Engineer: The target is the polymerase beta nucleotidyltransferase domain-containing protein from Conservatibacter flavescens.

Target sequence: MMFGLTQRVIDKINTVFMAYPEVEKVIIYGSRAKGTFREGSDIDLAMIGEHLNENLRSRIYWQLDDLDTPYLFDLSLLSSITNEKLIADIKRDGQPFYIKNKENE

Starting nanobody, numbered sequentially along the chain: QVQLVESGGGLVQAGGSLRLSCAASGYTDSINTMGWFRQAPGKEREGVAAMTWSGDTTLYADSVKGRFTISRDKGKNTVYLQMDSLKPEDTATYYCAAAARTEGGVSIMHWGQGTQVTVSS

This is the structural model for those sequences.
């Protein structure tokens, strides 16, 4: 289990990201990245990609929401986050979840 | 090191069918999802279909729903794309891709070299 999630759930989430080439990297943050989560905790994800926009974020969010999982998703574009505390939390606690290209990107 | 080899592309008339195959080799035990992408000349690469290797989740682009079917054969480490009711706008280079998990749990994409599909009107 990673981040309190089964591999089956992680694979479902990554199938969504894989379908969108605009998604270059995804960071998991919040309680699941810190290890302070409860069983029902949200899955907090920040996407990185030069060609991502709000229309794509919304489409990706709906596909995540449509997955057969019991979880609620908080999906953001990292470049669009302006809350300074949240940015600091992501920098401090965020962990890579998905990478489109090789590790040295 | 995951290696992906696509096959099955070609020239077909509108309304016809093709079946693409993508064989995976190398460190295939870490593959968790596979999918198909396409890129037409002068356009960005777009996702076409993807599925979990377990088979329990399958996604399609809106433009291909009802016409294309992704499937896999775990014994052959192969994913397929059955393309029916083909249209000229489906003309593109089709790429196979696989997401494989590292020791740290991060999924990283691997790409094939592509196969050409041309649909004439």
């Amino acid at each position: 289990m990673m981040f309190g999630l089964t591999q089956r759930v992680i694979d479902k989430i990554n199938t969504v990201f894989m379908a969108y080439p605009e998604v270059e990297k995804v960071i998991i943050y919040g309680s699941r990245a810190k290890g302070t989560f409860r069983e029902g905790s949200d899955i907090d994800l920040a996407m990185i990609g030069e060609h991502l926009n709000e229309n794509l974020r919304s489409r990706i969010y709906w596909q995540l929401d449509d997955l057969d999982t019991p979880y609620l998703f908080d999906l953001s574009l990292l470049s669009s986050i302006t809350n300074e505390k949240l940015i600091a939390d992501i920098k401090r606690d965020g962990q890579p979840f998905y990478i489109k290209n090789k590790e040295n990107e | 090191q995951v290696q992906l080899v696509e096959s099955g592309g070609g020239l077909v008339q509108a309304g016809g069918s093709l079946r693409l195959s993508c064989a995976a080799s190398g460190y295939t035990d870490s593959i968790n999802t596979m999918g198909w992408f396409r890129q037409a000349p002068g356009k960005e690469r777009e996702g076409v279909a993807a599925m979990t290797w377990s088979g329990d989740t399958t996604l399609y682009a809106d433009s291909v729903k009802g016409r294309f079917t992704i499937s896999r054969d775990k014994g052959k480490n192969t994913v397929y794309l059955q393309m029916d009711s083909l249209k000229p706008e489906d003309t593109a280079t089709y790429y196979c891709a696989a997401a494989a998990r590292t020791e740290g749990g991060v999924s990283i994409m691997h790409w094939g070299q592509g196969t050409q599909v041309t649909v004439s009107s």

Analyst: All structures and outcomes here are computed predictions, untested by experiment.

Engineer: In the first trial, could Arg101 to Met and Ser107 to Arg, both in CDR3, give the binder a tighter hold?

Analyst: No, the predicted hold is looser. Originally, Arg101 hydrogen-bonds to target Gln7 and forms a salt bridge with Asp11, while Ser107 hydrogen-bonds to target Asn14. Losing these polar pairings may matter, but the variant cannot be placed reliably.

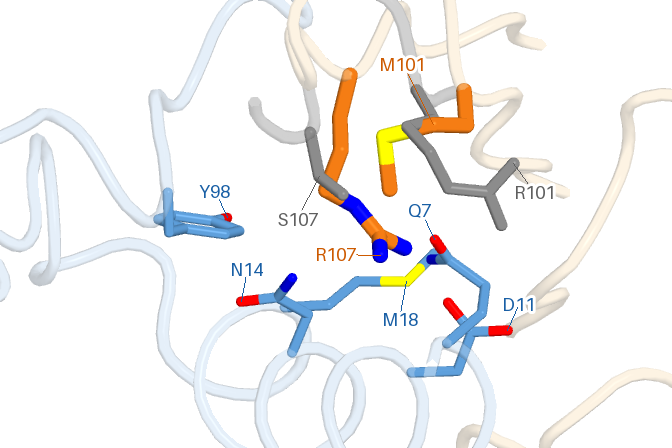
Arg101 to Met and Ser107 to Arg, with old side chains gray, new ones orange, and target residues including Gln7, Asp11 and Asn14 blue. Each close-up shows one of several predicted models, with close polar atoms joined by dashes; the discussion ignores those that don't recur across predictions.

Engineer: Would you expect Arg101 to Pro and Ile108 to Pro to help the binder engage?

Analyst: No, they are expected to hinder engagement. Proline cannot reproduce arginine's bonds to target Gln7 and Asp11, and two prolines could distort CDR3, though there is no dependable pose to confirm that.

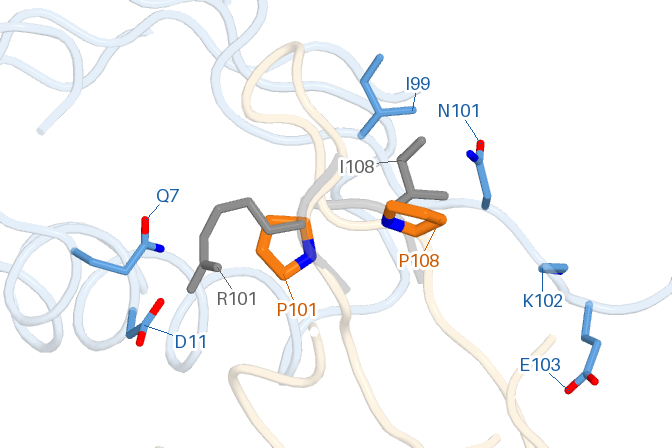
Arg101 to Pro and Ile108 to Pro, with target Gln7, Asp11 and Ile99.

Engineer: Does Asp56 to Trp, in CDR2, tighten or loosen the complex?

Analyst: It loosens the modelled complex, leaving its arrangement uncertain. Asp56 forms a salt bridge with target Arg8, which a bulky, neutral tryptophan cannot replace, so the charge probably matters.

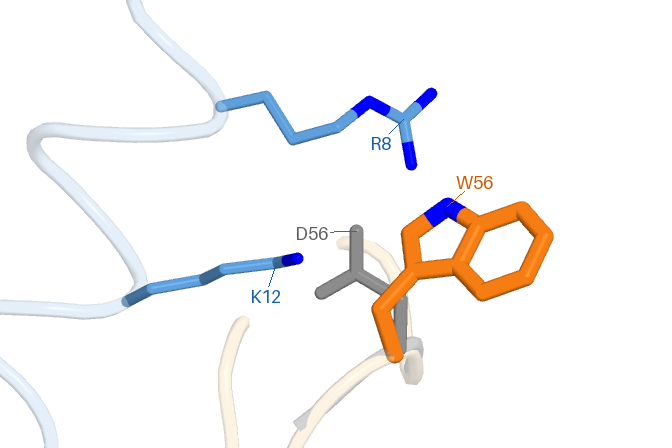
Asp56 to Trp, with target Arg8 and Lys12.

Engineer: Does Ser107 to Ala make the binder stick better?

Analyst: Yes, predicted binding improves, and this becomes the parent sequence. Alanine gives up the hydrogen bond to target Asn14 but rests against Asn14 and Tyr98, keeping the backbone bond to Ile99 and adding one to Phe97. Closer pairing with that target strand may outweigh the lost hydroxyl.

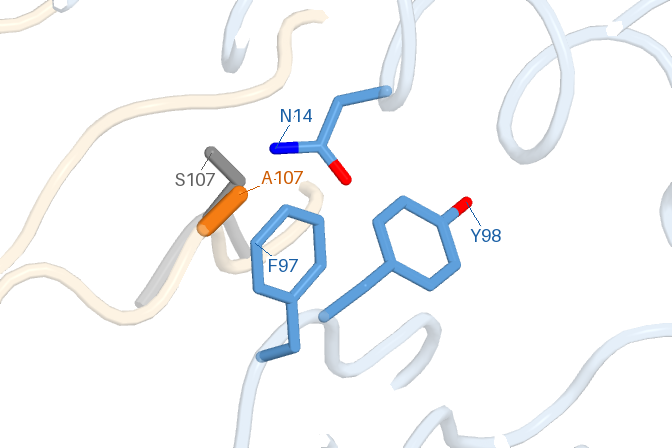
Ser107 to Ala, with target Asn14, Phe97 and Tyr98.

Engineer: How would you classify binding after Asn32 to Ser in CDR1 and Ala99 to Leu in CDR3?

Analyst: Increased, by prediction, so both carry forward. Ser32 touches target Asp11 as asparagine did. Ala99 only grazed target Met18, whereas leucine reaches Asn14, Met18 and Tyr98. Filling that largely hydrophobic patch is a plausible reason, although neither mutation is tested alone.

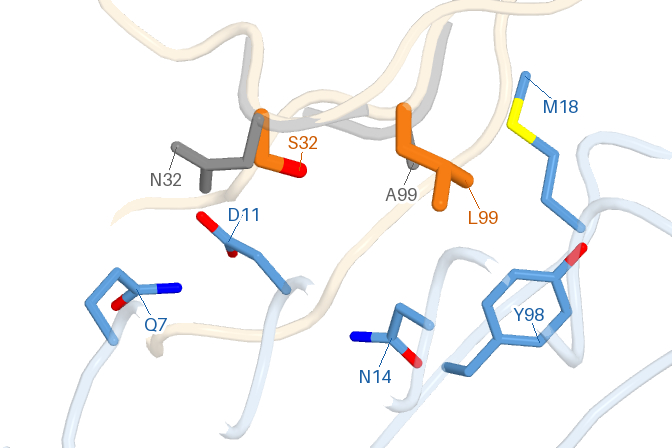
Asn32 to Ser and Ala99 to Leu, with target Asp11, Asn14, Met18 and Tyr98.

Engineer: Could Leu99 to Ala, Ala107 to Ser, Ile108 to Tyr and Met109 to Gln, all in CDR3, weaken the interaction?

Analyst: Yes, it is predicted to weaken. Leucine's packing disappears, and Gln109 hydrogen-bonds to target Tyr98 but loses methionine's contact with Met18. Tyr108 lies against target Ile99 and Lys102, apparently without making up for the reduced cover over Met18.

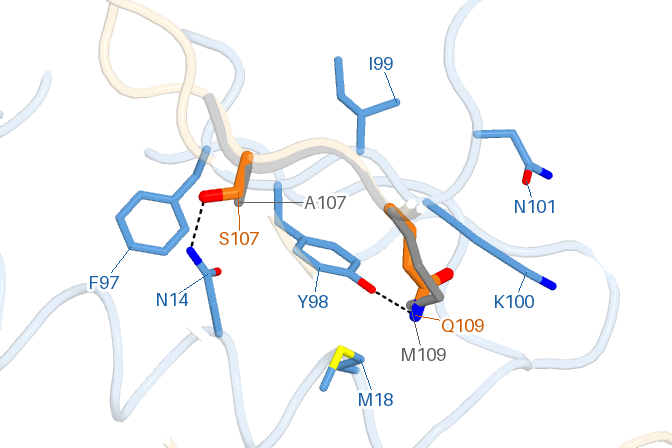
Met109 to Gln and Ala107 to Ser, with target Asn14, Met18 and Tyr98.

Engineer: Could Thr33 to Val in CDR1, Ala50 to Gln in CDR2, and Val106 to Met and Ala107 to Met in CDR3 tighten the hold?

Analyst: No, the predicted hold stays similar, and the parent sequence stands. Gln50 reaches target Met18 and Ala19, but binder positions 107 and 109 lose their backbone bonds to target Ile99. Gains and losses may cancel.

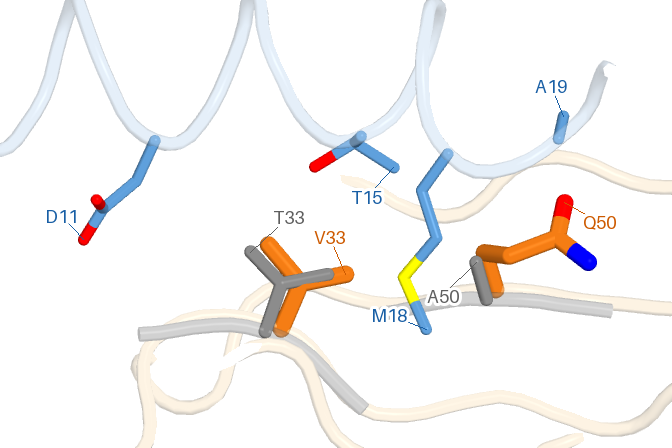
Thr33 to Val and Ala50 to Gln, with target Thr15, Met18 and Ala19.

Engineer: Would Ser32 to Thr, with Ala97 to Leu, Gly104 to Asp and Gly105 to Pro in CDR3, help engagement?

Analyst: No, the prediction is poorer engagement. Thr32 still meets target Asp11 and Leu97 gains packing against target Met18, but binder Ala107 loses its backbone bond to target Ile99. Replacing both flexible glycines may shift the loop.

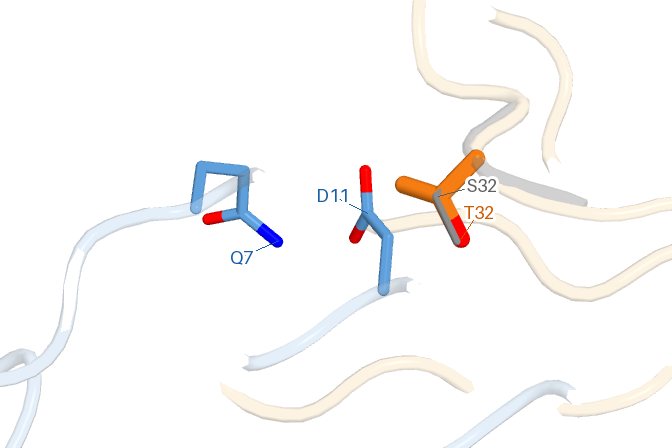
Ser32 to Thr, with target Gln7 and Asp11.

Engineer: Do Met34 to Ala in CDR1, Ala50 to Gln, Gly104 to Glu and Val106 to Leu tighten or loosen the complex?

Analyst: They tighten the modelled complex, and all four join the parent sequence. Gln50 again reaches target Met18 and Ala19, while Leu106 lies against target Tyr98 and Ile99. Binder positions 34 and 104 remain peripheral. Glutamine's longer reach may contribute, but the credit cannot be divided.

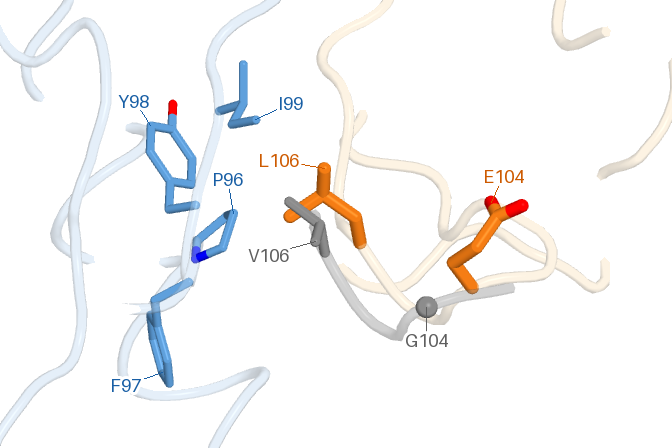
Val106 to Leu and Gly104 to Glu, with target Pro96, Tyr98 and Ile99.

Engineer: Do Arg101 to His and Ala107 to Ile make the binder stick better?

Analyst: No, predicted binding is much worse. The shorter His101 loses contact with target Gln7. Ile107 makes a backbone bond to target Ile99, but binder Leu106 loses its packing there, perhaps because the branched neighbour shifts it.

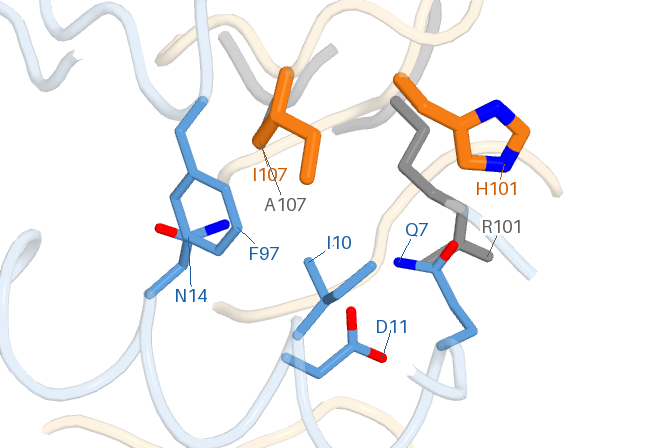
Arg101 to His and Ala107 to Ile, with target Gln7, Ile10 and Asn14.

Engineer: Classify binding after Ala34 to Gly and Gly35 to Asn in CDR1, Leu59 to Ile in CDR2, and Leu99 to Val.

Analyst: Sharply decreased in the prediction, with no trustworthy pose. Leu59 had covered target Thr15 and Val16, and Leu99 target Asn14, Met18 and Tyr98. Side chains branching nearer the backbone may fit poorly, or the CDR1 mutations may unsettle the fold.

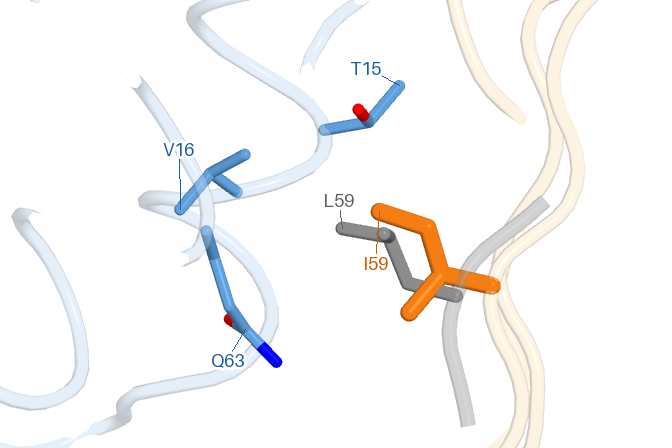
Leu59 to Ile, with target Thr15, Val16 and Gln63.

Engineer: Could the binder's Gly35 to Ala alone weaken the interaction?

Analyst: Yes, weakening is predicted. The added methyl meets target Met18, but the binder's framework Phe37 loses target Met18 and Pro21, and binder Met109 loses its packing against target Lys100. One small new contact seems to displace better ones.

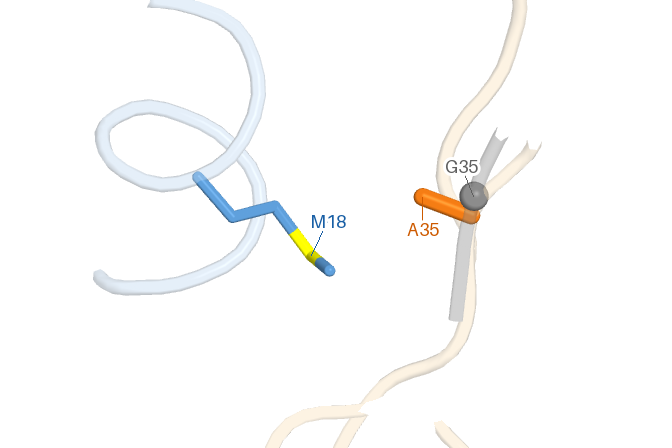
Gly35 to Ala, with target Met18.

Engineer: Could Ile108 to Lys give the binder a tighter hold?

Analyst: No, the predicted hold is far looser, and no reliable pose emerges. Ile108 only brushes target Ile99, so its contacts do not explain so large a loss.

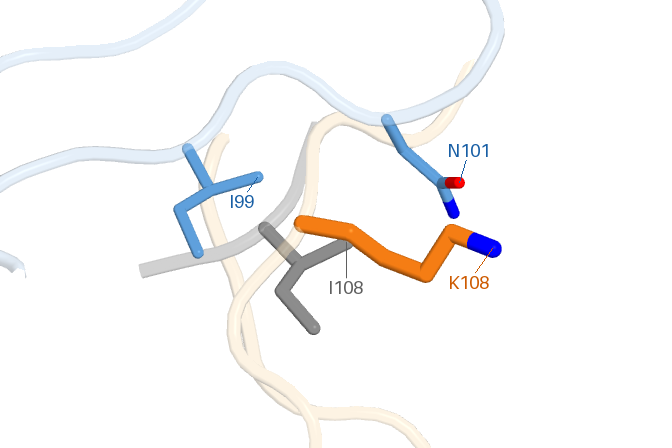
Ile108 to Lys, laid onto the parent sequence's pose, with target Ile99 and Asn101.

Engineer: Would you expect Ser32 to Lys to help the binder engage?

Analyst: No, it is expected to hinder engagement severely. Serine scarcely reaches target Asp11, while lysine lies against Gln7 and Asp11 without forming a salt bridge. The added contacts leave the drop unexplained, though confining an unpaired charge could be costly.

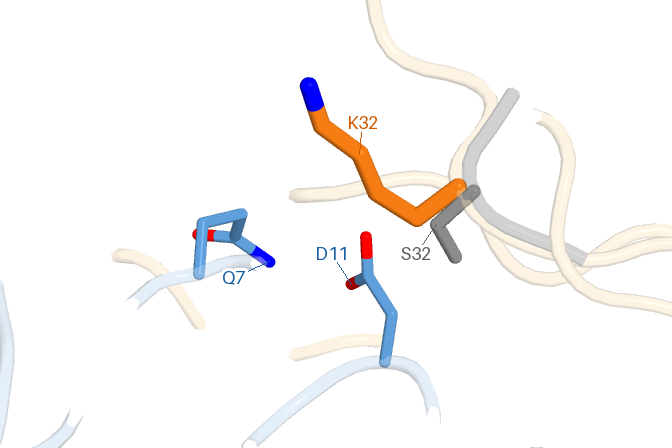
Ser32 to Lys, with target Gln7 and Asp11.

Engineer: In CDR3, do Arg101 to Tyr, Glu104 to Phe, Leu106 to Met and Ala107 to Ser tighten or loosen the complex?

Analyst: They loosen the modelled complex greatly. Tyr101 gains hydrogen bonds to target Gln7 and Asp11, but Met106 loses target Tyr98. Phe104 finds no lasting partner, and Ser107 only skims the surface. These mixed changes do not single out a cause.

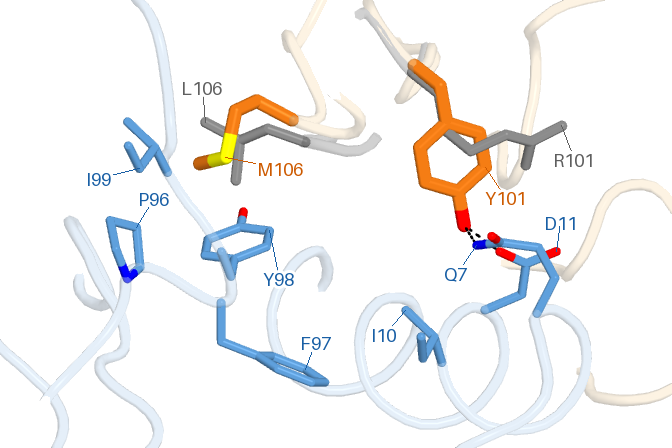
Arg101 to Tyr and Leu106 to Met, with target Gln7, Asp11, Tyr98 and Ile99.

Engineer: Do Thr57 to Trp, in CDR2, and Ala107 to Arg make the binder stick better?

Analyst: Yes, predicted binding improves, and both enter the parent sequence. Each replaces a small residue making little contact. Tryptophan's broad ring covers target Lys12, Thr15 and Leu67. Arg107 hydrogen-bonds to target Gln7, lies along Ile10 and pairs with the Ile99 backbone, while binder Arg101 loses its packing against Gln7. Either mutation, or both, could supply the gain.

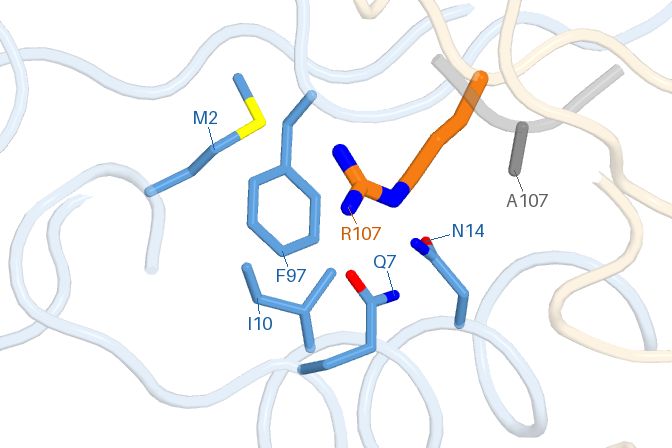
Ala107 to Arg, with target Gln7, Ile10 and Asn14.

Engineer: How would you classify binding after the binder's Arg101 to Met and Ile108 to Lys?

Analyst: Greatly decreased, by prediction. Position 101 still grazes target Gln7, and position 108 still rests on target Ile99. Binder Thr33 loses target Thr15, but the contacts hardly account for the size of the decline.

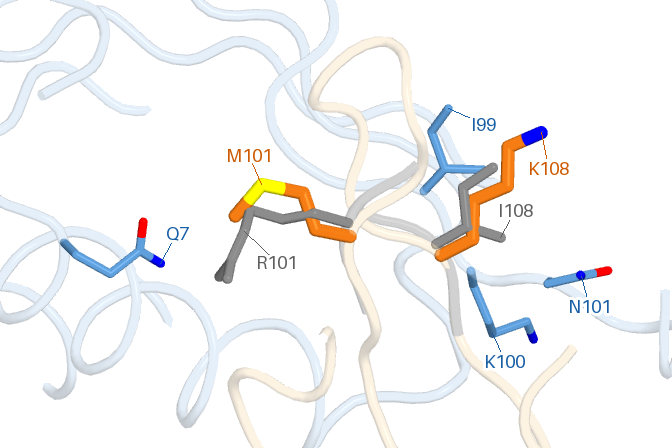
Arg101 to Met and Ile108 to Lys, with target Gln7, Ile99 and Lys100.

Engineer: Could the binder mutations Gln50 to Val, Leu59 to Gly, Gly105 to Ala and Ile108 to Lys weaken the interaction?

Analyst: Yes, a large weakening is predicted. Val50 keeps glutamine's partners and Ala105 stays peripheral, but Gly59 loses target Val16 and Lys108 loses target Ile99. Removing that hydrophobic packing may contribute.

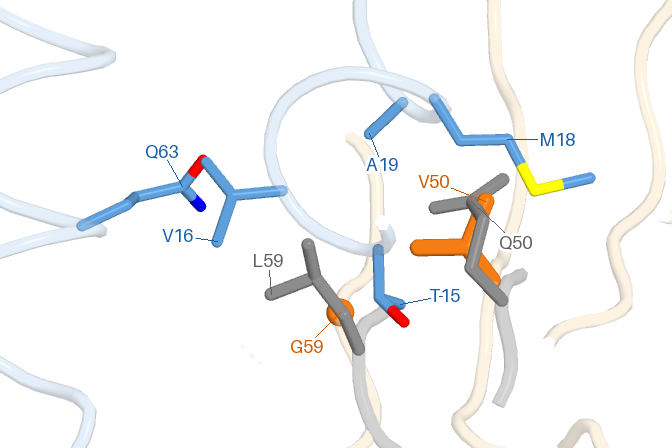
Gln50 to Val and Leu59 to Gly, with target Thr15, Val16, Met18 and Ala19.

Engineer: Could Ile108 to Lys alone give this parent sequence a tighter hold?

Analyst: No, the predicted hold is again far looser, with no dependable placement. Isoleucine offers target Ile99 a hydrophobic partner. Lysine may suit that less well and brings positive charge near target Lys100 and Lys102, though repulsion is only an inference.

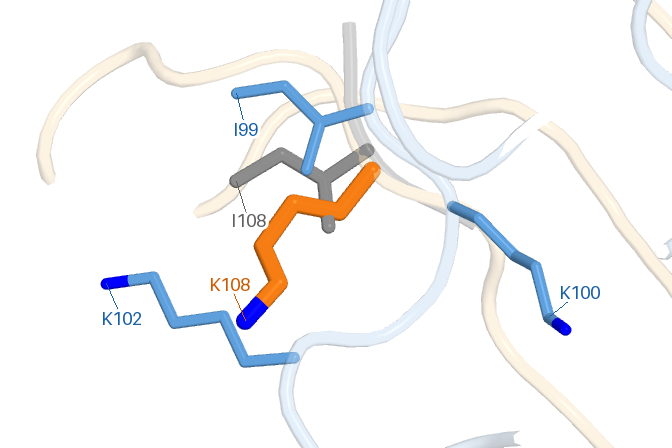
Ile108 to Lys, laid onto the parent sequence's pose, with target Ile99, Lys100 and Lys102.

Engineer: Which design is best overall?

Analyst: The one carrying Asn32 to Ser, Met34 to Ala, Ala50 to Gln, Thr57 to Trp, Ala99 to Leu, Gly104 to Glu, Val106 to Leu and Ser107 to Arg. It is predicted to bind far better than the start, with a confidently modelled interface.

Its sequence: QVQLVESGGGLVQAGGSLRLSCAASGYTDSISTAGWFRQAPGKEREGVAQMTWSGDWTLYADSVKGRFTISRDKGKNTVYLQMDSLKPEDTATYYCAALARTEEGLRIMHWGQGTQVTVSS

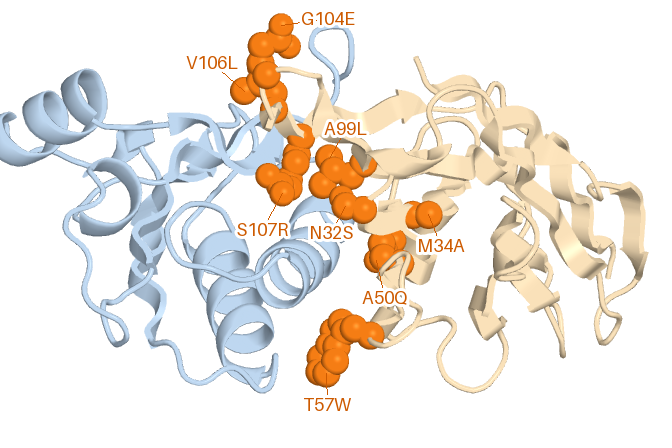
The whole final complex, with the target pale blue, the binder pale orange and side chains that differ from the start as orange spheres.

Engineer: What does this target want from a binder?

Analyst: The predictions favor covering both the target's helix from Gln7 to Ala19 and its strand from Pro96 to Ile99. Along the strand, they favor hydrophobic binder residues Leu99, Leu106, Ile108 and Met109, with backbone bonds from positions 107 and 109 to target Ile99.

Along the helix, they favor an acidic Asp56 facing target Arg8 and a long, polar Arg107 reaching target Gln7. The binder's aromatic Phe37 and Trp57, aliphatic Leu59, and polar Thr33, Gln50 and Thr52 supply the packing. Several of these arrived alongside other mutations, so their individual worth is uncertain.

In the binder, the predictions argue against lysine at 32 or 108, tryptophan at 56, and even an added methyl at Gly35. They also lean toward keeping Arg101, since every trial replacing it fares worse, although none changes it alone.